# Mutating a minibinder against trafficking protein particle complex subunit 2-like protein

The target, from Sarcoptiformes: MSVEALVIVNRDNVPLLVKSRRPQSDATTISALFHLHSCLDIICEKQTNRDPFIGLLTQSESHKIYGFCSTTNTKILFMVSPQAIRDNEARLILKTVHNAYVDVTAGHPFYHDSQQIKSTFGFSNRRNIC

The starting binder, 82 residues long: SYFEFRLLSKIYENLRRAGIRIPELYRDMFESLSEMAREVRDPELRRGIFELYFSVFRTLLEIDPERREEYVEAARRFVREN

Folding the sequences together gives this model.
Amino acid sequence: MSVEALVIVNRDNVPLLVKSRRPQSDATTISALFHLHSCLDIICEKQTNRDPFIGLLTQSESHKIYGFCSTTNTKILFMVSPQAIRDNEARLILKTVHNAYVDVTAGHPFYHDSQQIKSTFGFSNRRNIC
Amino acid sequence: SYFEFRLLSKIYENLRRAGIRIPELYRDMFESLSEMAREVRDPELRRGIFELYFSVFRTLLEIDPERREEYVEAARRFVREN
């Protein structure tokens, strides 16, 4: 099992953190990150005010992607190997990641200057998702 | 890199508090901290990275003793290279 990617975006789907196990220039990583755009659409469709954990968004032979959406519309996408974890484990992991993100950013709301992902994948140019 | 270190540190603390014993998560942190140590030059941040690295190392020895030699060899390489 391994964590293949972790993506945190704000309410406008501007990337706040993009971490992938493989280089972002890798063809597999680019394909996976493209798939994450469709996952944001699924999060918006399934999002509720009562449970920030959306659950399993997609599954393939290569990856599972779990989704999380906070009440402030911060979204987290968590890509793992297909056999890696169960849904209840994903729930706990995403909760811990979100809580860590909130704690770290409490005095510094936007720190993504070392990541120029938004212009490459078009996240900041598209505000038509939730 | 300071942001990435703080985030990893908080994630580790929260995983331990929650009692999550999934070795693969801690192995991913182990690798990330090793990579970070190669790139960071600030002495205070490097010290923090080293401290967290060996905290994760001890957790891996605790929860996944079947791979002890693998973790020890990785830790030896980490010290030698950093």

The site centers on a target helix running through Glu89 to Thr105, with nonpolar side chains such as Leu92, Ile93, Val97, Ala100, Tyr101 and Val104, and the acidic Asp103. Target residues Leu17, Lys19, Arg21, Ile85, Tyr111 and the N-terminus lie nearby. The binder meets this surface with its first two helices and the loop between them.

All structures and binding changes here come from computation, not from experiment. Each mutant is compared with the incumbent, the best design up to that point.

## Lys10Arg

Binder Lys10, in the first helix, forms a salt bridge with target Asp103 and touches Ala100 and Val104. What happens when it becomes arginine?

Prediction: Binding is essentially unchanged, and the starting design stays. Arg10 keeps the salt bridge and the Ala100 contact, though not the one with Val104. Either positive side chain seems able to partner Asp103 here.

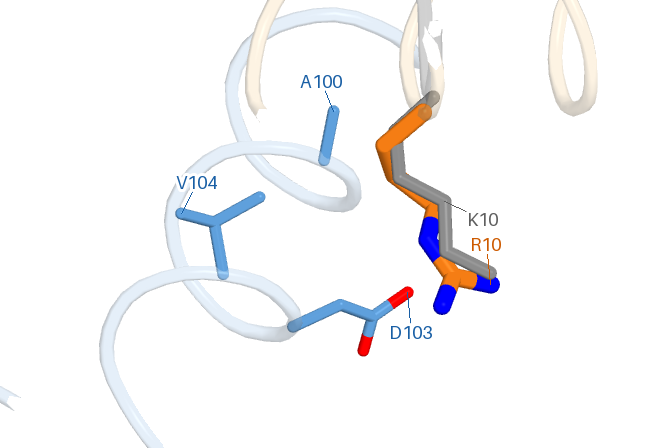
Lys10Arg beside Ala100, Asp103 and Val104, with the old side chain in gray, the new one in orange and target residues in blue. Dashes in these pictures mark polar contacts in a single prediction; a bond that most other predictions lack is treated as absent in the text.

## Phe3Glu and Asn14Ala

Binder Phe3 rests against target Tyr101, Val104, Thr105 and Tyr111. Further along the first helix, Asn14 touches target Thr96 and hydrogen-bonds to its backbone. How do glutamate and alanine fare in their places?

Prediction: The mutant ranks worse and is dropped. The model cannot place it reliably, so its contacts are unknown. A charge in a largely nonpolar patch and a lost hydrogen bond are both plausible costs, but they cannot be separated.

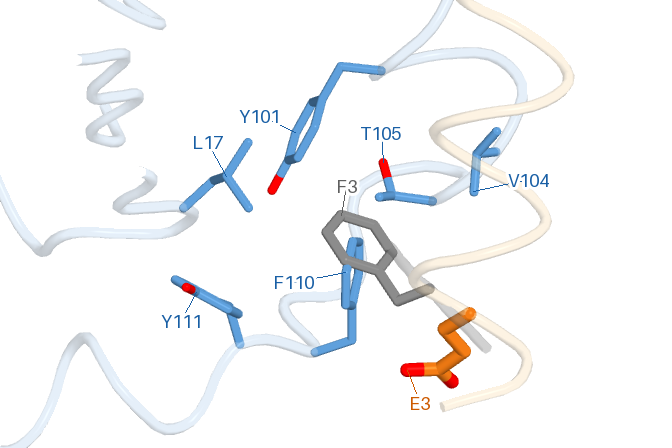
Phe3Glu with target Tyr101, Val104, Thr105 and Tyr111.

## Leu7Val

Binder Leu7, in the first helix, lies against target Ala100 and Tyr101. What does valine do there?

Prediction: Predicted binding is reduced, with no dependable bound structure, and Leu7 stays. Valine is shorter and less favorable in a helix, so it may fail to fill the space leucine occupies.

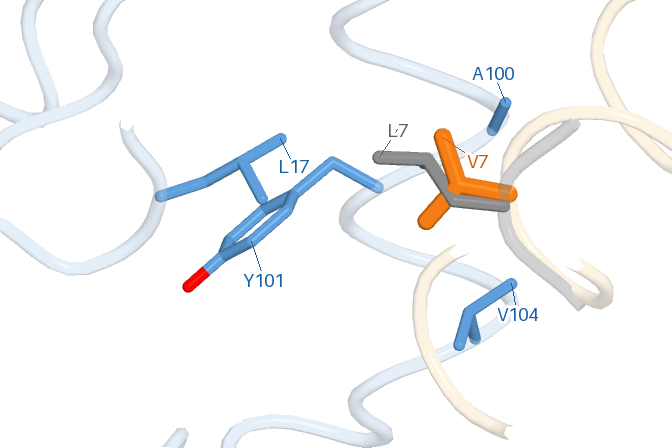
Leu7Val near target Ala100 and Tyr101.

## Arg6Glu

Binder Arg6, also in the first helix, touches target Val104. What follows from reversing its charge?

Prediction: The mutation is predicted to be neutral and is not kept. Glu6 still meets Val104 and adds a hydrogen bond to target His108. The sign of the charge apparently matters little here.

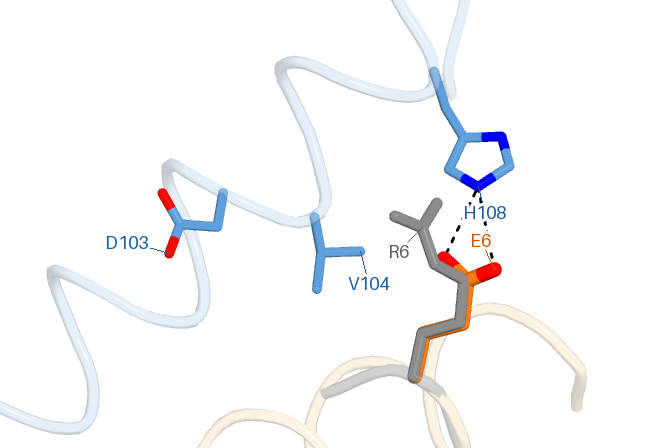
Arg6Glu with target Asp103, Val104 and His108.

## Leu15Ile and Ile20Met

Binder Leu15, in the first helix, only grazes target Thr96, while Ile20, in the following loop, contacts Leu92. How does this pair of hydrophobic swaps compare?

Prediction: The mutant ranks about level with the incumbent, which stays. Ile15 settles against Thr96, and the longer Met20 reaches Leu92, Ile93 and Thr96. Touching more of the target does not by itself bring a predicted gain.

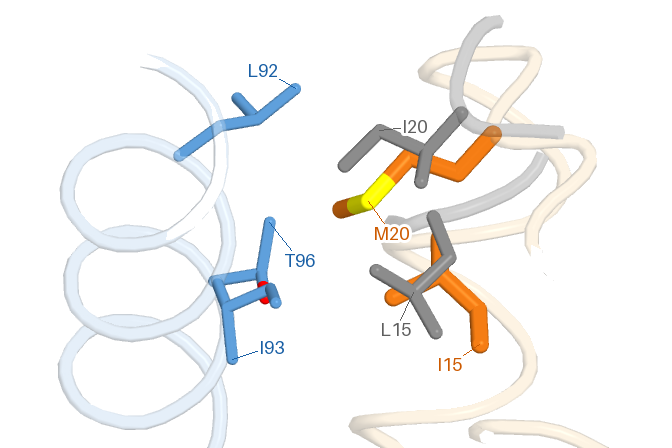
Leu15Ile and Ile20Met beside target Leu92, Ile93 and Thr96.

## Lys10Arg and Asn14Leu

Binder Lys10 pairs with target Asp103, and Asn14 hydrogen-bonds to the backbone of Thr96. What if arginine and leucine replace them together?

Prediction: Predicted binding is greatly improved, and this mutant becomes the incumbent. Arg10 keeps the salt bridge, while Leu14 gives up the hydrogen bond and lies across target Thr96, Asn99 and Ala100.

Since Lys10Arg alone is neutral, Leu14 is the likely source of the gain, perhaps because it buries more nonpolar surface and suits a helix better than asparagine. It may still need Arg10 alongside it.

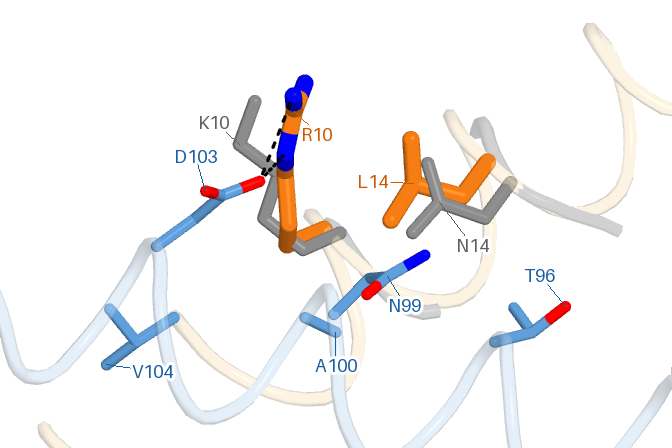
Lys10Arg and Asn14Leu along target Thr96, Asn99, Ala100 and Asp103.

## Phe3Trp

In the incumbent, binder Phe3 contacts target Tyr101, Val104 and Thr105. How does a larger aromatic ring fare?

Prediction: This mutant is predicted to bind worse, so Phe3 stays. Trp3 leaves those partners for target His108, Phe110 and His112, and binder Arg6 loses a hydrogen bond it has in the incumbent to the Val104 backbone. The indole is probably too bulky to sit where phenylalanine does.

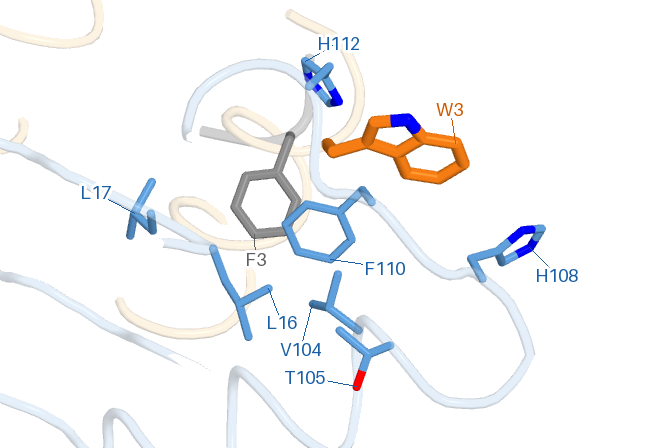
Phe3Trp with target Val104, Thr105, His108, Phe110 and His112.

## Leu7Ala

Binder Leu7 still sits against target Ala100 and Tyr101. What is the effect of alanine?

Prediction: The predicted loss is large, the bound arrangement becomes uncertain, and the mutation is discarded. Alanine favors helices, so together with the valine result this suggests that the position needs leucine's nonpolar reach.

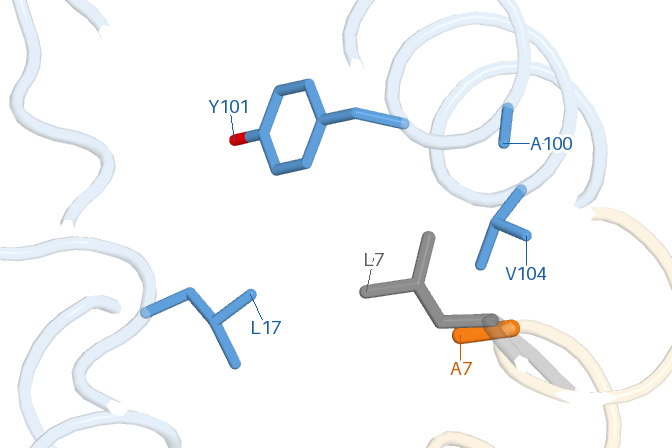
Leu7Ala near target Leu17, Ala100, Tyr101 and Val104.

## Arg10Lys and Leu15Ile

Binder Arg10 touches target Ala100 and forms a salt bridge with Asp103, while Leu15 now rests on Thr96. What comes of lysine and isoleucine at these positions?

Prediction: The mutant ranks far worse, and the incumbent stands. Both residues keep their partners, although binder Arg6 loses its hydrogen bond to the target Val104 backbone. These contacts hardly explain so large a drop. Lys10 and Ile15 are each tolerated in earlier designs, so their effects may depend on neighbors such as Leu14, and neither can be singled out.

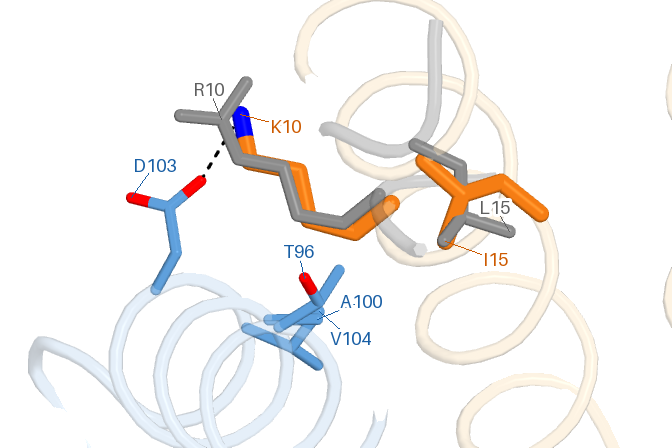
Arg10Lys and Leu15Ile with target Thr96, Ala100, Asp103 and Val104.

## Leu15Thr

Binder Leu15 contacts target Thr96. What happens with the smaller, more polar threonine?

Prediction: The mutation is predicted to be beneficial and is carried forward. Thr15 still touches Thr96, and the differences appear elsewhere. Binder Ile22 gains target Ile93, binder Glu24 meets target Ser2, and binder Glu35 forms a salt bridge with target Arg21, while binder Ile20 loses target Leu92. The smaller residue may let the loop and second helix settle differently.

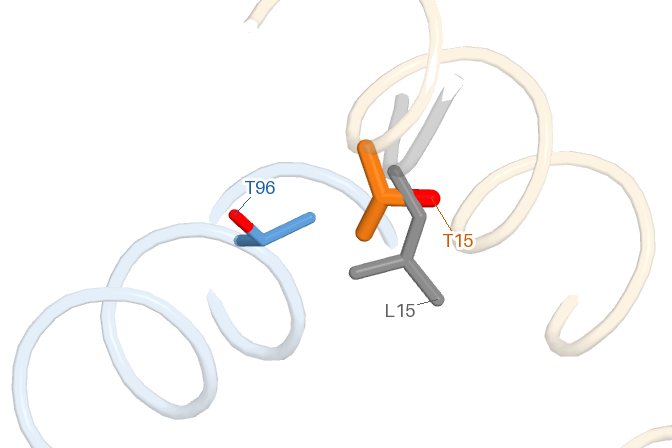
Leu15Thr next to target Thr96.

## Ala18Lys

Binder Ala18, late in the first helix, touches target Leu92 in the starting design but has no lasting contact in the incumbent. What does lysine do here?

Prediction: The mutant ranks better and takes over as the incumbent. Lys18 makes no consistent contact either. Binder Thr15 loses touch with target Thr96, and binder Asp28 loses its hydrogen bond to the target Val3 backbone. The contacts do not account for the predicted gain.

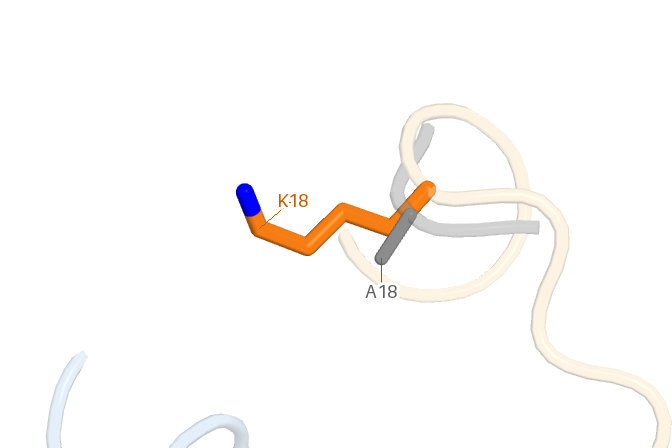
Ala18Lys, with no target residue close enough to draw.

## Thr59Val

Binder Thr59, in the third helix, has no persistent contact with the target. Does exchanging its hydroxyl for a methyl group matter?

Prediction: Predicted binding is unchanged, and Thr59 remains. Val59 is similar in shape and likewise stays off the interface, which probably explains the indifference.

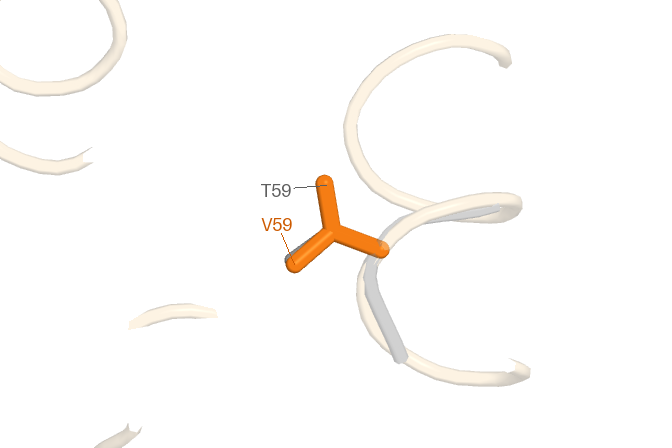
Thr59Val, with no target residue within drawing range.

## Ser55Glu

Binder Ser55 is another third-helix residue without a regular target partner. What is the effect of a negative charge there?

Prediction: The effect is predicted to be neutral, and the mutation is set aside. Glu55 finds no partner on the target either, so its charge presumably has little to act on.

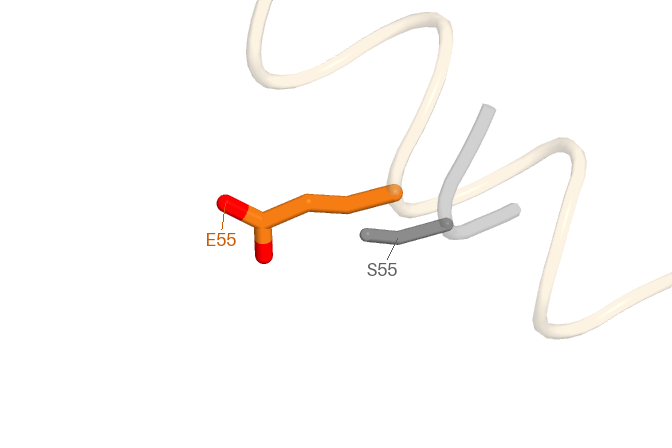
Ser55Glu, shown without target residues because none is near enough.

## Glu24Arg and Leu25Met

In the binder's second helix, Glu24 contacts target Ser2 and Ile85, and Leu25 contacts Ile93. How do arginine and methionine compare?

Prediction: Predicted binding is sharply reduced, and neither mutation is kept. Arg24 adds target Ala84, Met25 adds target Thr96, and binder Asp28 hydrogen-bonds to Ser2, but binder Ile22 loses Ile93. A positive charge near the target's N-terminus could be unfavorable, or methionine could disturb the fit around Ile93. This mutant cannot distinguish the two.

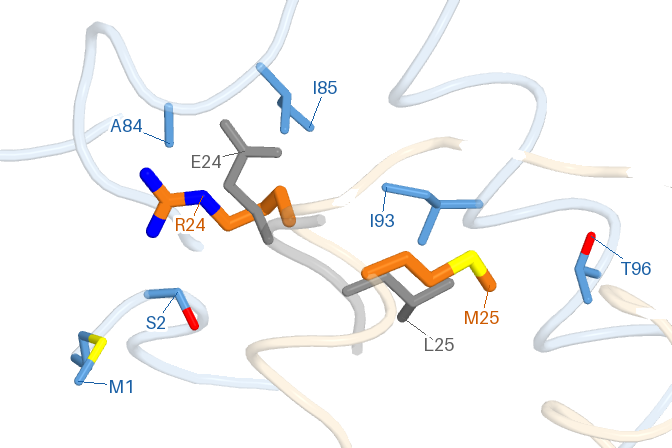
Glu24Arg and Leu25Met with target Ser2, Ala84, Ile85, Ile93 and Thr96.

## Arg47Glu

Binder Arg47, in the third helix, does not reliably touch the target. What does a charge reversal do here?

Prediction: The ranking is about the same, so Arg47 stays. Glu47 also remains clear of the target, and the shift in the binder's net charge seems to count for little.

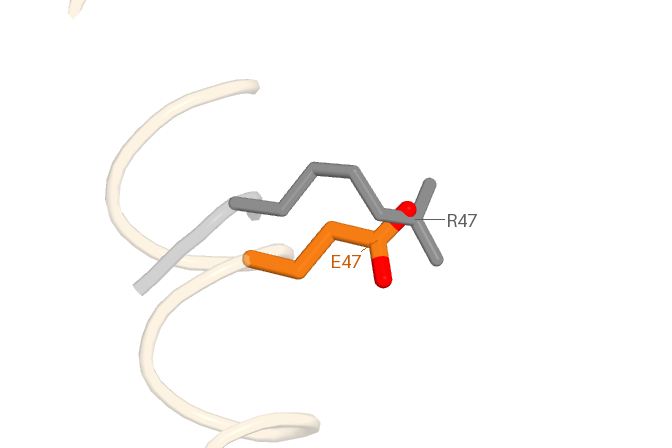
Arg47Glu, with no target residue near enough to show.

## Ile22Leu

Binder Ile22, in the loop before the second helix, lies against target Glu89 and Ile93. How does its isomer leucine fare?

Prediction: The mutation is predicted to be deleterious, and Ile22 is retained. Leu22 keeps both partners, and binder Asp28 regains its hydrogen bond to the Val3 backbone. However, binder Arg10, Glu24 and Leu25 lose target Val104, Ile85 and Ile93, respectively. Isoleucine's branching close to the backbone may hold the loop in a shape that seats the neighboring helices.

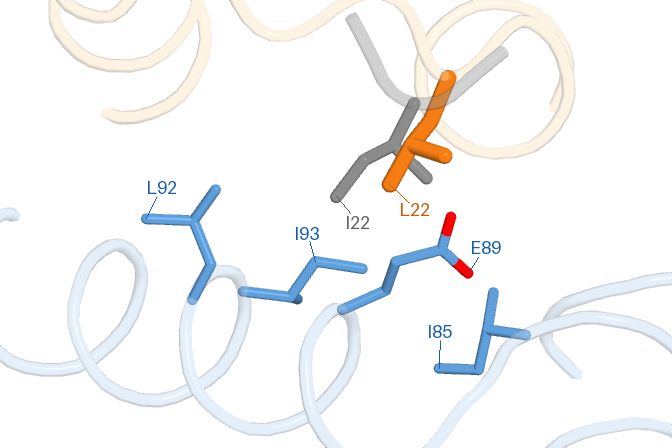
Ile22Leu among target Ile85, Glu89, Leu92 and Ile93.

## Arg6Lys

Binder Arg6 touches target Val104 and hydrogen-bonds to its backbone. What changes with lysine?

Prediction: There is no clear predicted gain or loss, and the incumbent stays. Lys6 keeps the contact without the hydrogen bond, while binder Phe3 picks up target Phe110. As with glutamate, the position appears tolerant and the hydrogen bond dispensable.

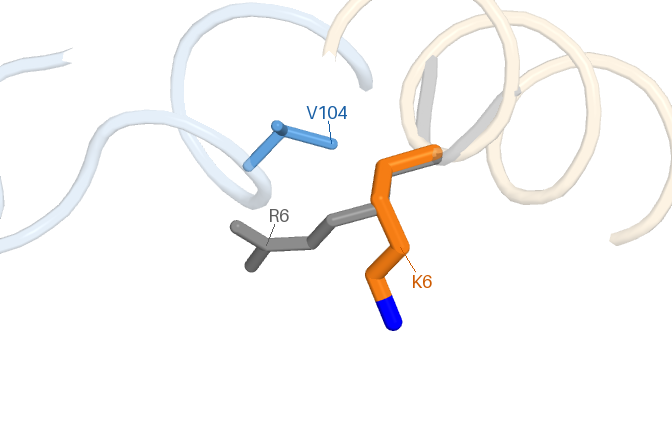
Arg6Lys beside target Val104.

## The final design

The best design carries Lys10Arg, Asn14Leu, Leu15Thr and Ala18Lys. It ranks far better than the start, and its interface is modelled with confidence.

Its sequence: SYFEFRLLSRIYELTRRKGIRIPELYRDMFESLSEMAREVRDPELRRGIFELYFSVFRTLLEIDPERREEYVEAARRFVREN

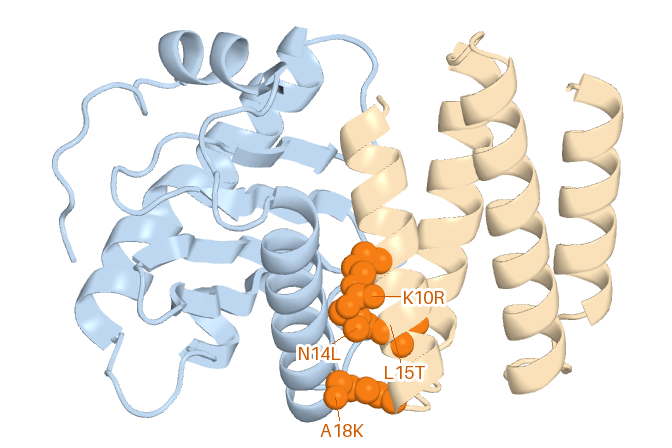
The whole final complex, with the target in pale blue, the binder in pale orange and side chains that differ from the start as orange spheres.

## What this target wants from a binder

The predictions favor a nonpolar stripe along the binder's first helix. Phe3 fits among target Leu17, Tyr101, Val104, Thr105 and Tyr111, Leu7 meets Ala100 and Tyr101, and Leu14 covers Thr96, Asn99 and Ala100. Binder Ile11, never mutated, completes the stripe at Val97 and Ala100. Beside it, Arg10 pairs with target Asp103 and is best kept together with Leu14. Threonine at binder position 15 and lysine at 18 are also favored, apparently through indirect effects.

Beyond that helix, the predictions favor keeping binder Ile22 and Leu25 against target Ile93, with Glu24 by Ser2 and Ile85. Binder Glu4, Asp28 and Glu35 form modelled salt bridges with target Lys19 or Arg21, although no mutant tests them directly. Binder positions 6, 47, 55 and 59 tolerate the substitutions tried.

The predictions argue against shortening Leu7, enlarging Phe3 to tryptophan or replacing Ile22 with leucine. They also disfavor Phe3Glu with Asn14Ala, Arg10Lys with Leu15Ile, and Glu24Arg with Leu25Met. On this surface, a close fit appears to matter more to predicted binding than extra contacts do.